The target was a DUF6455 domain-containing protein from Rhodobacterales.

Target sequence: MTIREALGSFYAVREARLGQMGDMLDITGAMTALERGLCGDSELQSAVIRCLNCRNDEACKAWLAKAEHGAPPPSFCPNAQLFDGLRPR

Starting binder sequence: QQEEDLIEAMMGREAFKKAAKETGLSKKELGKLFLKHLKKMKKKNPKLRAYYKKEIKIFKKALKKQ

A model of the two together, with the target as the first chain:
Amino acid sequence: MTIREALGSFYAVREARLGQMGDMLDITGAMTALERGLCGDSELQSAVIRCLNCRNDEACKAWLAKAEHGAPPPSFCPNAQLFDGLRPR
Amino acid sequence: QQEEDLIEAMMGREAFKKAAKETGLSKKELGKLFLKHLKKMKKKNPKLRAYYKKEIKIFKKALKKQ
């Protein structure tokens, strides 16, 4: 096992979880508000930490596979309240 | 102290512990490599650019406190 292999695994796990968060932001319509700066740095930092430590990975993947664009964030998501608040009316 | 572990939290605590054990690198060394990775991902993933920009800013500041 090499340092390069260990770092690759480390990056891959994290990027998979962030990809899921990005997909959820896009599907729920919260991404536009994030891009406009309507989410503070501290709030975004907390959201990322919640996602990386979330135990609902399987439910998240299943929801993302079936969710229709514009759907509200699912209640199991630790960021549901934050993302819902960022959604357009 | 738990608050001083922001670097670990932002990298993912369990993933950080595994990587540190497997590589033998210090938190500061892994943090520097992680910062470089974030900059690369910002370029590769324009959909999440706003997120990576904010994360890079916060992480860079936290790393300097180490």

No experiment stands behind the structures or binding outcomes described here; all are computed predictions.

## Trial 1: L6N and F34M

L6N with F34M: a better binder than the starting design, by prediction. The binder's loop residue 6 gave up its contact with target Gln45, which binder Met10 now reached, along with Val48. In helix 3, Met34 kept the phenylalanine's contacts with target Phe10 and Arg14 and added Tyr11. A flexible side chain may have fitted this surface better than a rigid ring, although neither mutation was tested alone. This design became the reference.

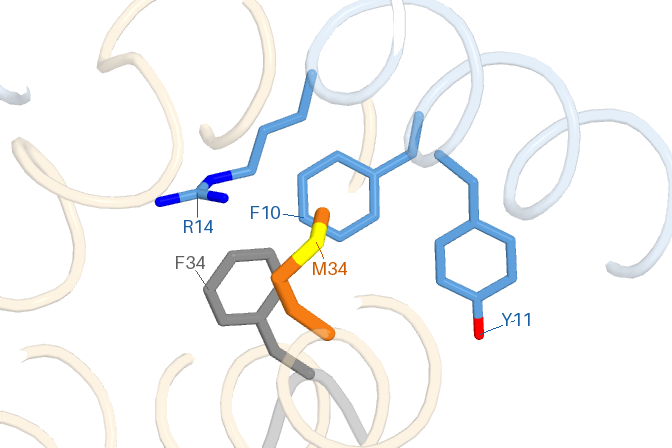
F34M beside target Phe10, Tyr11 and Arg14, with the old side chain gray, the new one orange and target residues blue. These views use one predicted model apiece and draw its polar contacts as dashes; the discussion ignores those that don't recur across predictions.

## Trial 2: T23M and E55D

The T23M and E55D variant lost much of its predicted affinity and was discarded. In the reference, binder Thr23 in helix 2 lay against target Ile3 and Leu7, and Glu55 in helix 4 formed a salt bridge with target Arg14. The variant could not be placed reliably, so its contacts were unknown. Aspartate may have been too short for the bridge, or methionine too bulky for the threonine's place.

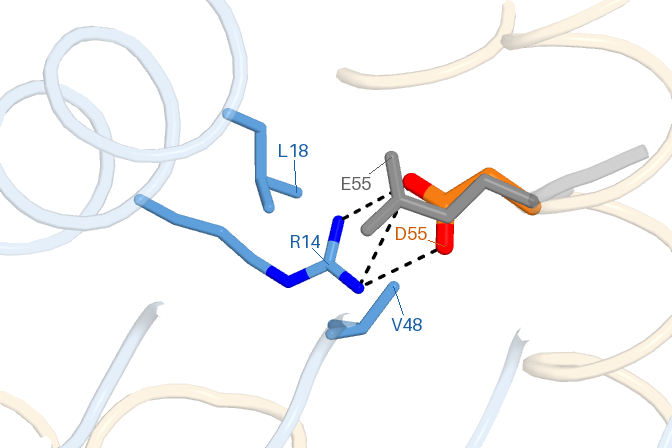
E55D with target Arg14, Leu18 and Val48.

## Trial 3: A19Y and E22D

With A19Y and E22D in helix 2, the binder was predicted to hold the target far more loosely, and the reference stayed. Tyr19 extended the alanine's contact with target Phe10 to Ala6 and Leu7, while Asp22 lost the glutamate's faint touch on target Met1 and Ala6. Binder Thr23 and Leu30 parted from target Leu7 and Phe10, respectively. The large ring may have displaced its neighbours, but the aspartate could also have contributed.

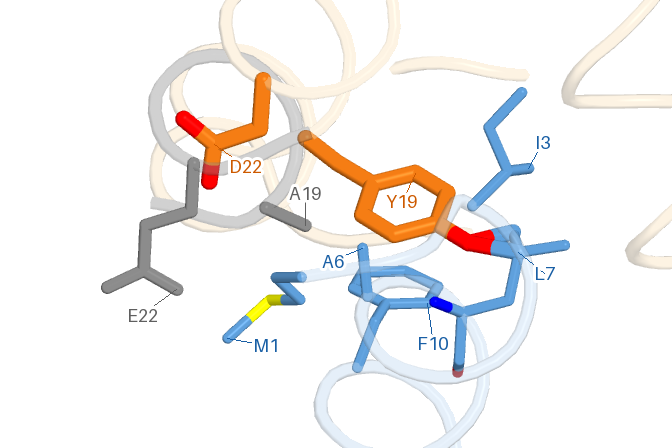
A19Y and E22D near target Met1, Ile3, Ala6, Leu7 and Phe10.

## Trial 4: L33D

The computed verdict on L33D was reduced binding, and it was not kept. Binder Leu33 in helix 3 had rested on target Leu7. Aspartate instead made a salt bridge with target Arg4 and hydrogen bonds to Tyr11, while binder Met10 and Leu30 lost hydrophobic contacts. The new polar bonds perhaps failed to repay the lost packing and the cost of stripping water from a carboxylate.

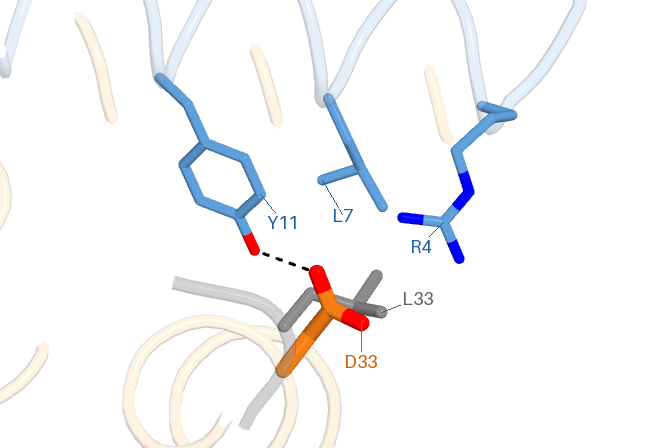
L33D with target Arg4, Leu7 and Tyr11.

## Trial 5: Y51I

Y51I: a stronger predicted binder, and the new reference. In helix 4, binder Tyr51 had spread across target Leu18, Met21, Leu25 and Met31; isoleucine sat against Met21 and Leu44. Binder Leu48 picked up target Leu18, and His37 gained a hydrogen bond to target Glu15. A compact, wholly nonpolar side chain apparently suited this hydrophobic patch better, despite touching less of it.

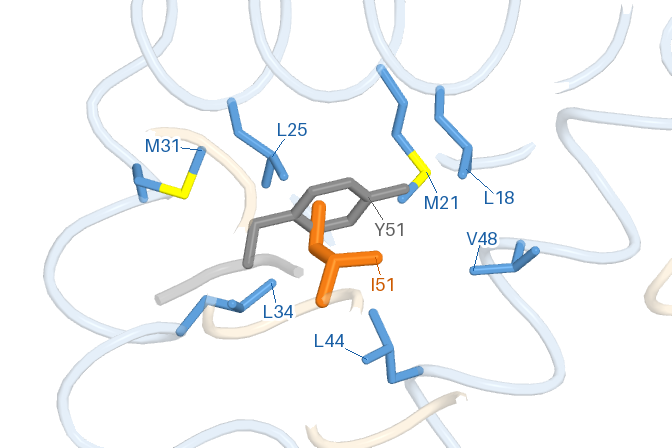
Y51I among target Leu18, Met21, Leu25, Met31, Leu34, Leu44 and Val48.

## Trial 6: A9H and E55K

The A9H and E55K variant suffered a large loss of predicted affinity and was dropped. Binder Ala9 in helix 1 had touched target Ile49, and Glu55 had paired with target Arg14. No dependable arrangement of the new complex emerged. Lysine facing arginine would replace attraction with repulsion, a plausible cause, though the larger histidine could not be excluded.

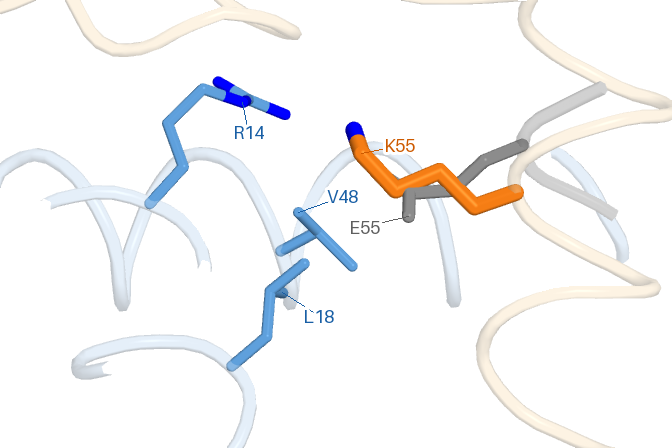
E55K with target Arg14, Leu18 and Val48.

## Trial 7: A9L and E55F

Given A9L and E55F, the binder was expected to bind more loosely, so the reference stood. Leu9 retained the contact with target Ile49 and added a backbone hydrogen bond to Asn53. Phe55 met target Val48 but could not form the salt bridge to Arg14. Every replacement of Glu55 had now accompanied a setback, suggesting that the bridge mattered, although each came with a second mutation.

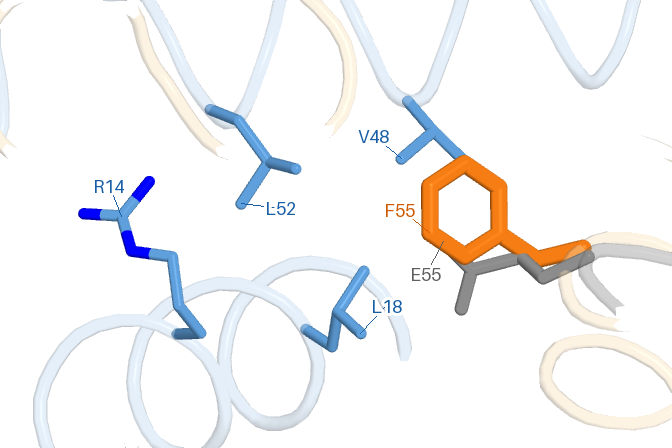
E55F with target Arg14, Leu18, Val48 and Leu52.

## Trial 8: E22Q

The verdict on E22Q was essentially unchanged binding in the model, and it was not adopted. Binder Glu22 had only grazed target Met1 and Ala6, and glutamine settled against Ala6. With no salt bridge to lose, the charge seemed dispensable.

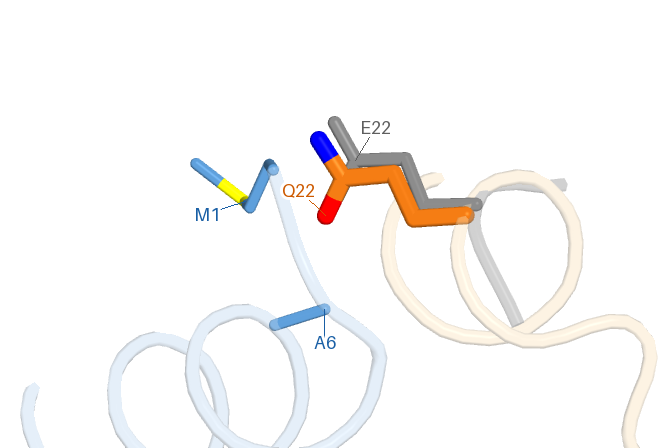
E22Q near target Met1 and Ala6.

## Trial 9: K57R

K57R: no real change in predicted binding, and no change of reference. Arginine in the binder's helix 4 preserved the lysine's salt bridge with target Asp41. Exchanging one long, positive side chain for another apparently offered nothing extra.

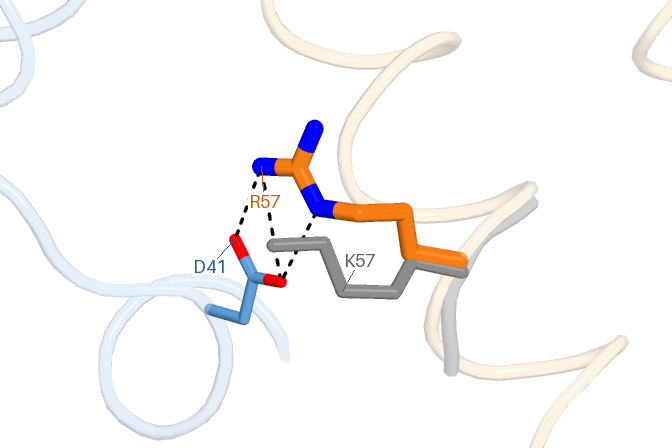
K57R with target Asp41.

## Trial 10: G12D

The G12D variant lost predicted affinity and was set aside. Both glycine and aspartate in this binder loop only skimmed target Leu52 and Asn53, so their own contacts explained little. Nearby, binder Met10 left target Val48, and binder Arg13 lost a backbone hydrogen bond to target Asn53. The turn may have depended on glycine's backbone freedom.

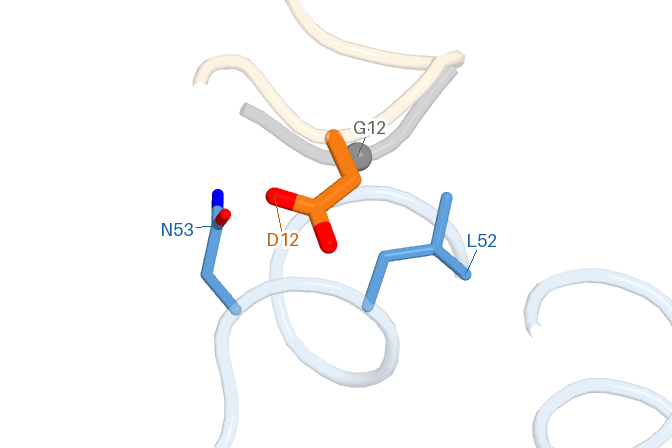
G12D near target Leu52 and Asn53.

## Trial 11: K54M

With K54M, the binder was predicted to hold the target more tightly, and it became the reference. Lys54 in helix 4 had formed a salt bridge with target Asp41, hydrogen-bonded to the Cys39 backbone and touched Leu44. Methionine gave up both polar bonds but nestled against target Asp41, Leu44, Gln45 and Val48. Broader packing, with no charge to desolvate, probably outweighed the loss.

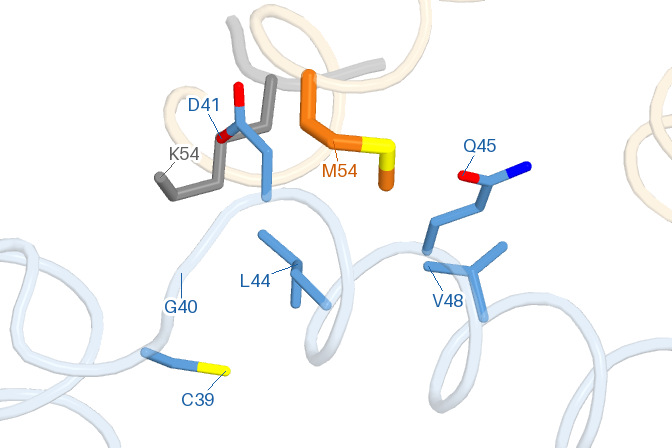
K54M with target Cys39, Gly40, Asp41, Leu44, Gln45 and Val48.

## Trial 12: Y52I and K57E

The computed verdict on Y52I with K57E was little change in binding, and neither was retained. In helix 4, binder Tyr52 had hydrogen-bonded to target Glu15, and Lys57 had paired with target Asp41. Neither replacement made a lasting contact, and binder His37 also let go of Glu15, while binder Met41 gained target Leu18. The lost polar bonds seemed to contribute little net stability, perhaps because water could replace them.

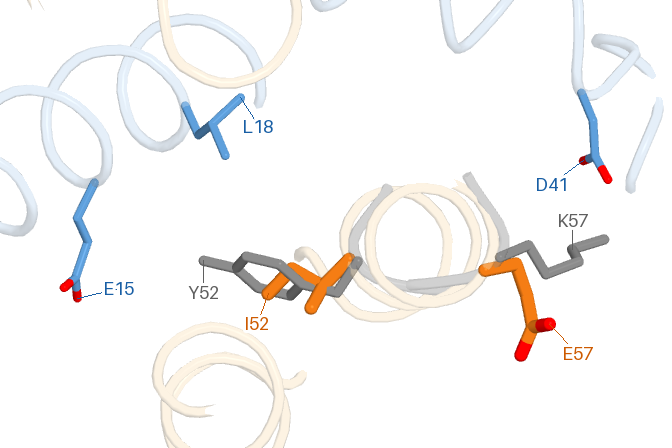
Y52I and K57E with target Glu15, Leu18 and Asp41.

## Trial 13: A19L and I58M

A19L with I58M: a better binder by prediction, and both were carried into the reference. Binder Leu19 reached target Ala6 and Leu7 as well as Phe10, and Met58 in helix 4 added target Asp41 to the isoleucine's contact with Gln45. Tyrosine at position 19 had touched the same three residues in an unfavorable trial, so leucine may have filled the space with less crowding. Both trials involved a second mutation, leaving the credit uncertain.

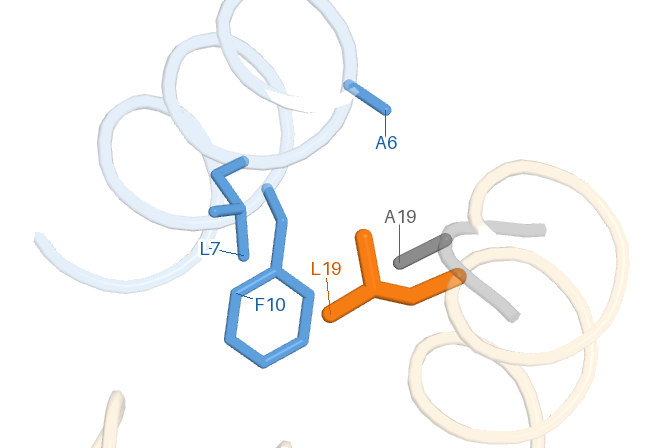
A19L against target Ala6, Leu7 and Phe10.

## Trial 14: L33D and M54R

The L33D and M54R variant roughly kept its predicted affinity and did not replace the reference. Binder Asp33 again traded target Leu7 for polar bonds with Arg4 and Tyr11. Arg54 lost the methionine's contact with target Gln45 but kept Leu44, formed a salt bridge with Asp41 and hydrogen-bonded to the backbones of Leu34, Cys39 and Gly40. Since L33D alone had been unfavorable, this network may have compensated, though the surrounding binder had also changed.

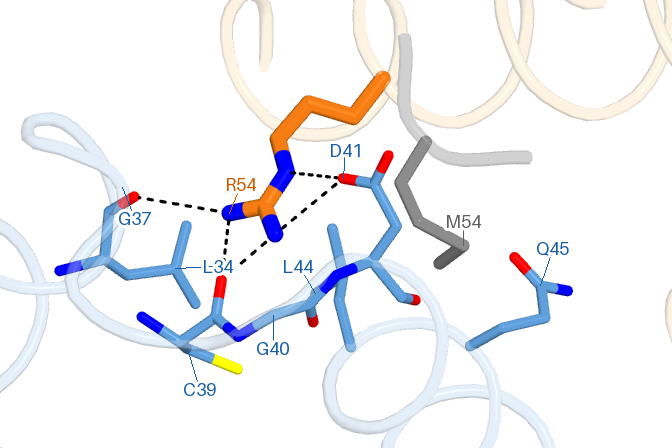
M54R with target Leu34, Gly37, Cys39, Gly40, Asp41, Leu44 and Gln45.

## Trial 15: K47L

With K47L, the modelled binder held the target far more loosely, and the mutation was rejected. Lys47, in the loop before helix 4, had formed salt bridges with target Asp23 and Asp26 and touched Met31. Leucine met target Leu25, Met31 and Leu34 but left both acids without their partner. Binder His37 lost target Glu15, while distant binder Glu4 gained target Gln45 and Ser46, suggesting that the pose shifted without this charged anchor.

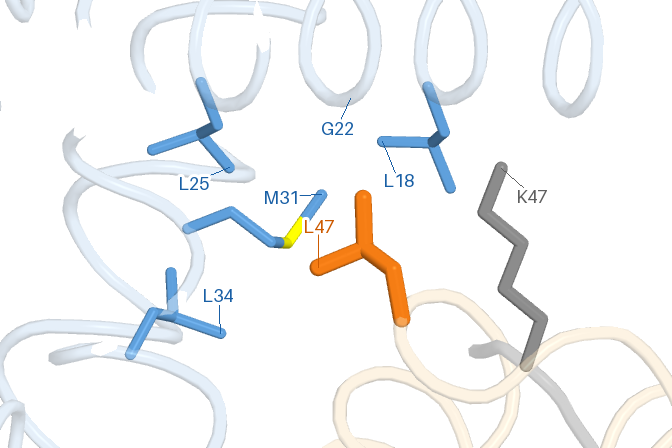
K47L with target Leu18, Gly22, Leu25, Met31 and Leu34, the old binder laid onto the new pose.

## Trial 16: A50T

The verdict on A50T was much the same predicted binding, so alanine stayed. Binder Ala50 in helix 4 had just brushed target Leu34 and Leu44. Threonine made firmer contact with Leu34, but binder Lys47 lost target Met31, and the small changes may have cancelled.

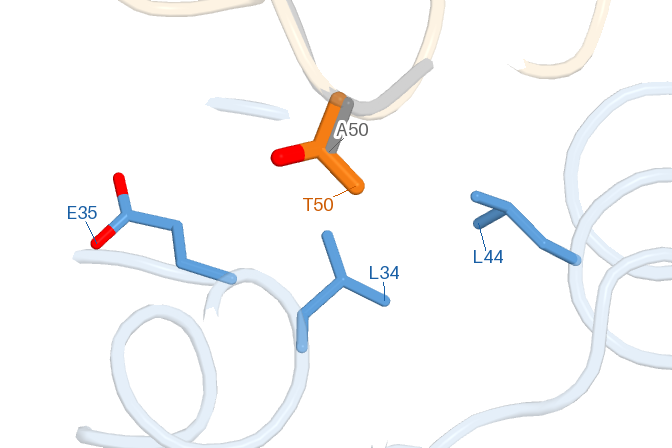
A50T near target Leu34, Glu35 and Leu44.

## Trial 17: D5E

D5E: no appreciable change in predicted binding, and the reference remained. Neither acid in the binder's opening loop made steady contact with the target, so the extra methylene presumably had nothing to act on.

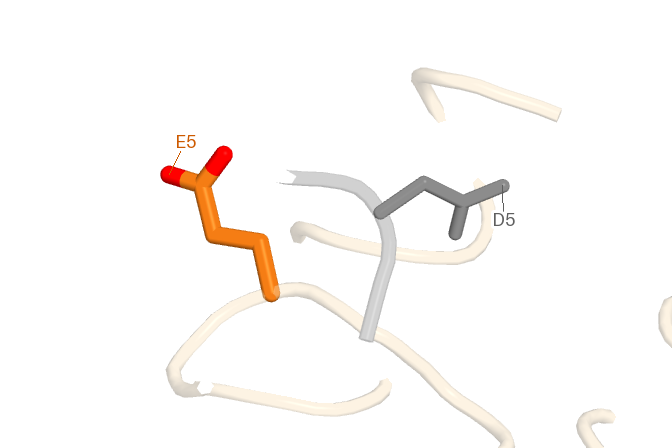
D5E, with the old binder laid onto the new pose and no target residue close enough to be drawn.

## The final design

The best design came from trial 13 and carried L6N, A19L, F34M, Y51I, K54M and I58M. It was predicted to bind far better than the starting design, with a confidently modelled interface.

Final binder sequence: QQEEDNIEAMMGREAFKKLAKETGLSKKELGKLMLKHLKKMKKKNPKLRAIYKMEIKMFKKALKKQ

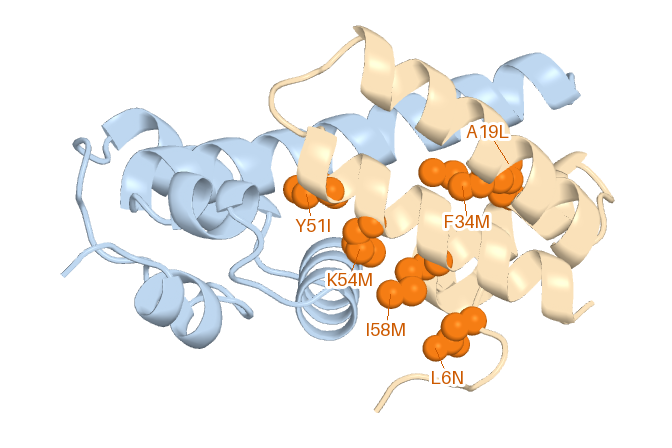
The final complex, with the target pale blue, the binder pale orange and side chains that differ from the start as orange spheres.

## What the target preferred

The predictions favored aliphatic side chains of moderate size across the target's helices. The clearest cases were binder Ile51 against target Met21 and Leu44, and binder Met54 against target Asp41, Leu44 and Gln45, where arginine also appeared workable. Paired mutations supported binder Leu19 over target Ala6, Leu7 and Phe10, binder Met34 beside target Arg14, and binder Met58 on target Asp41 and Gln45.

Two charges appeared worth keeping: binder Lys47 for target Asp23 and Asp26 and, less directly tested, binder Glu55 for target Arg14. Binder positions 5, 22, 50, 52 and 57 tolerated some substitutions without gain. The predictions argued against removing either key charge, placing aspartate at binder Gly12 or, on its own, at Leu33, and using tyrosine at binder position 51 or, more tentatively, 19.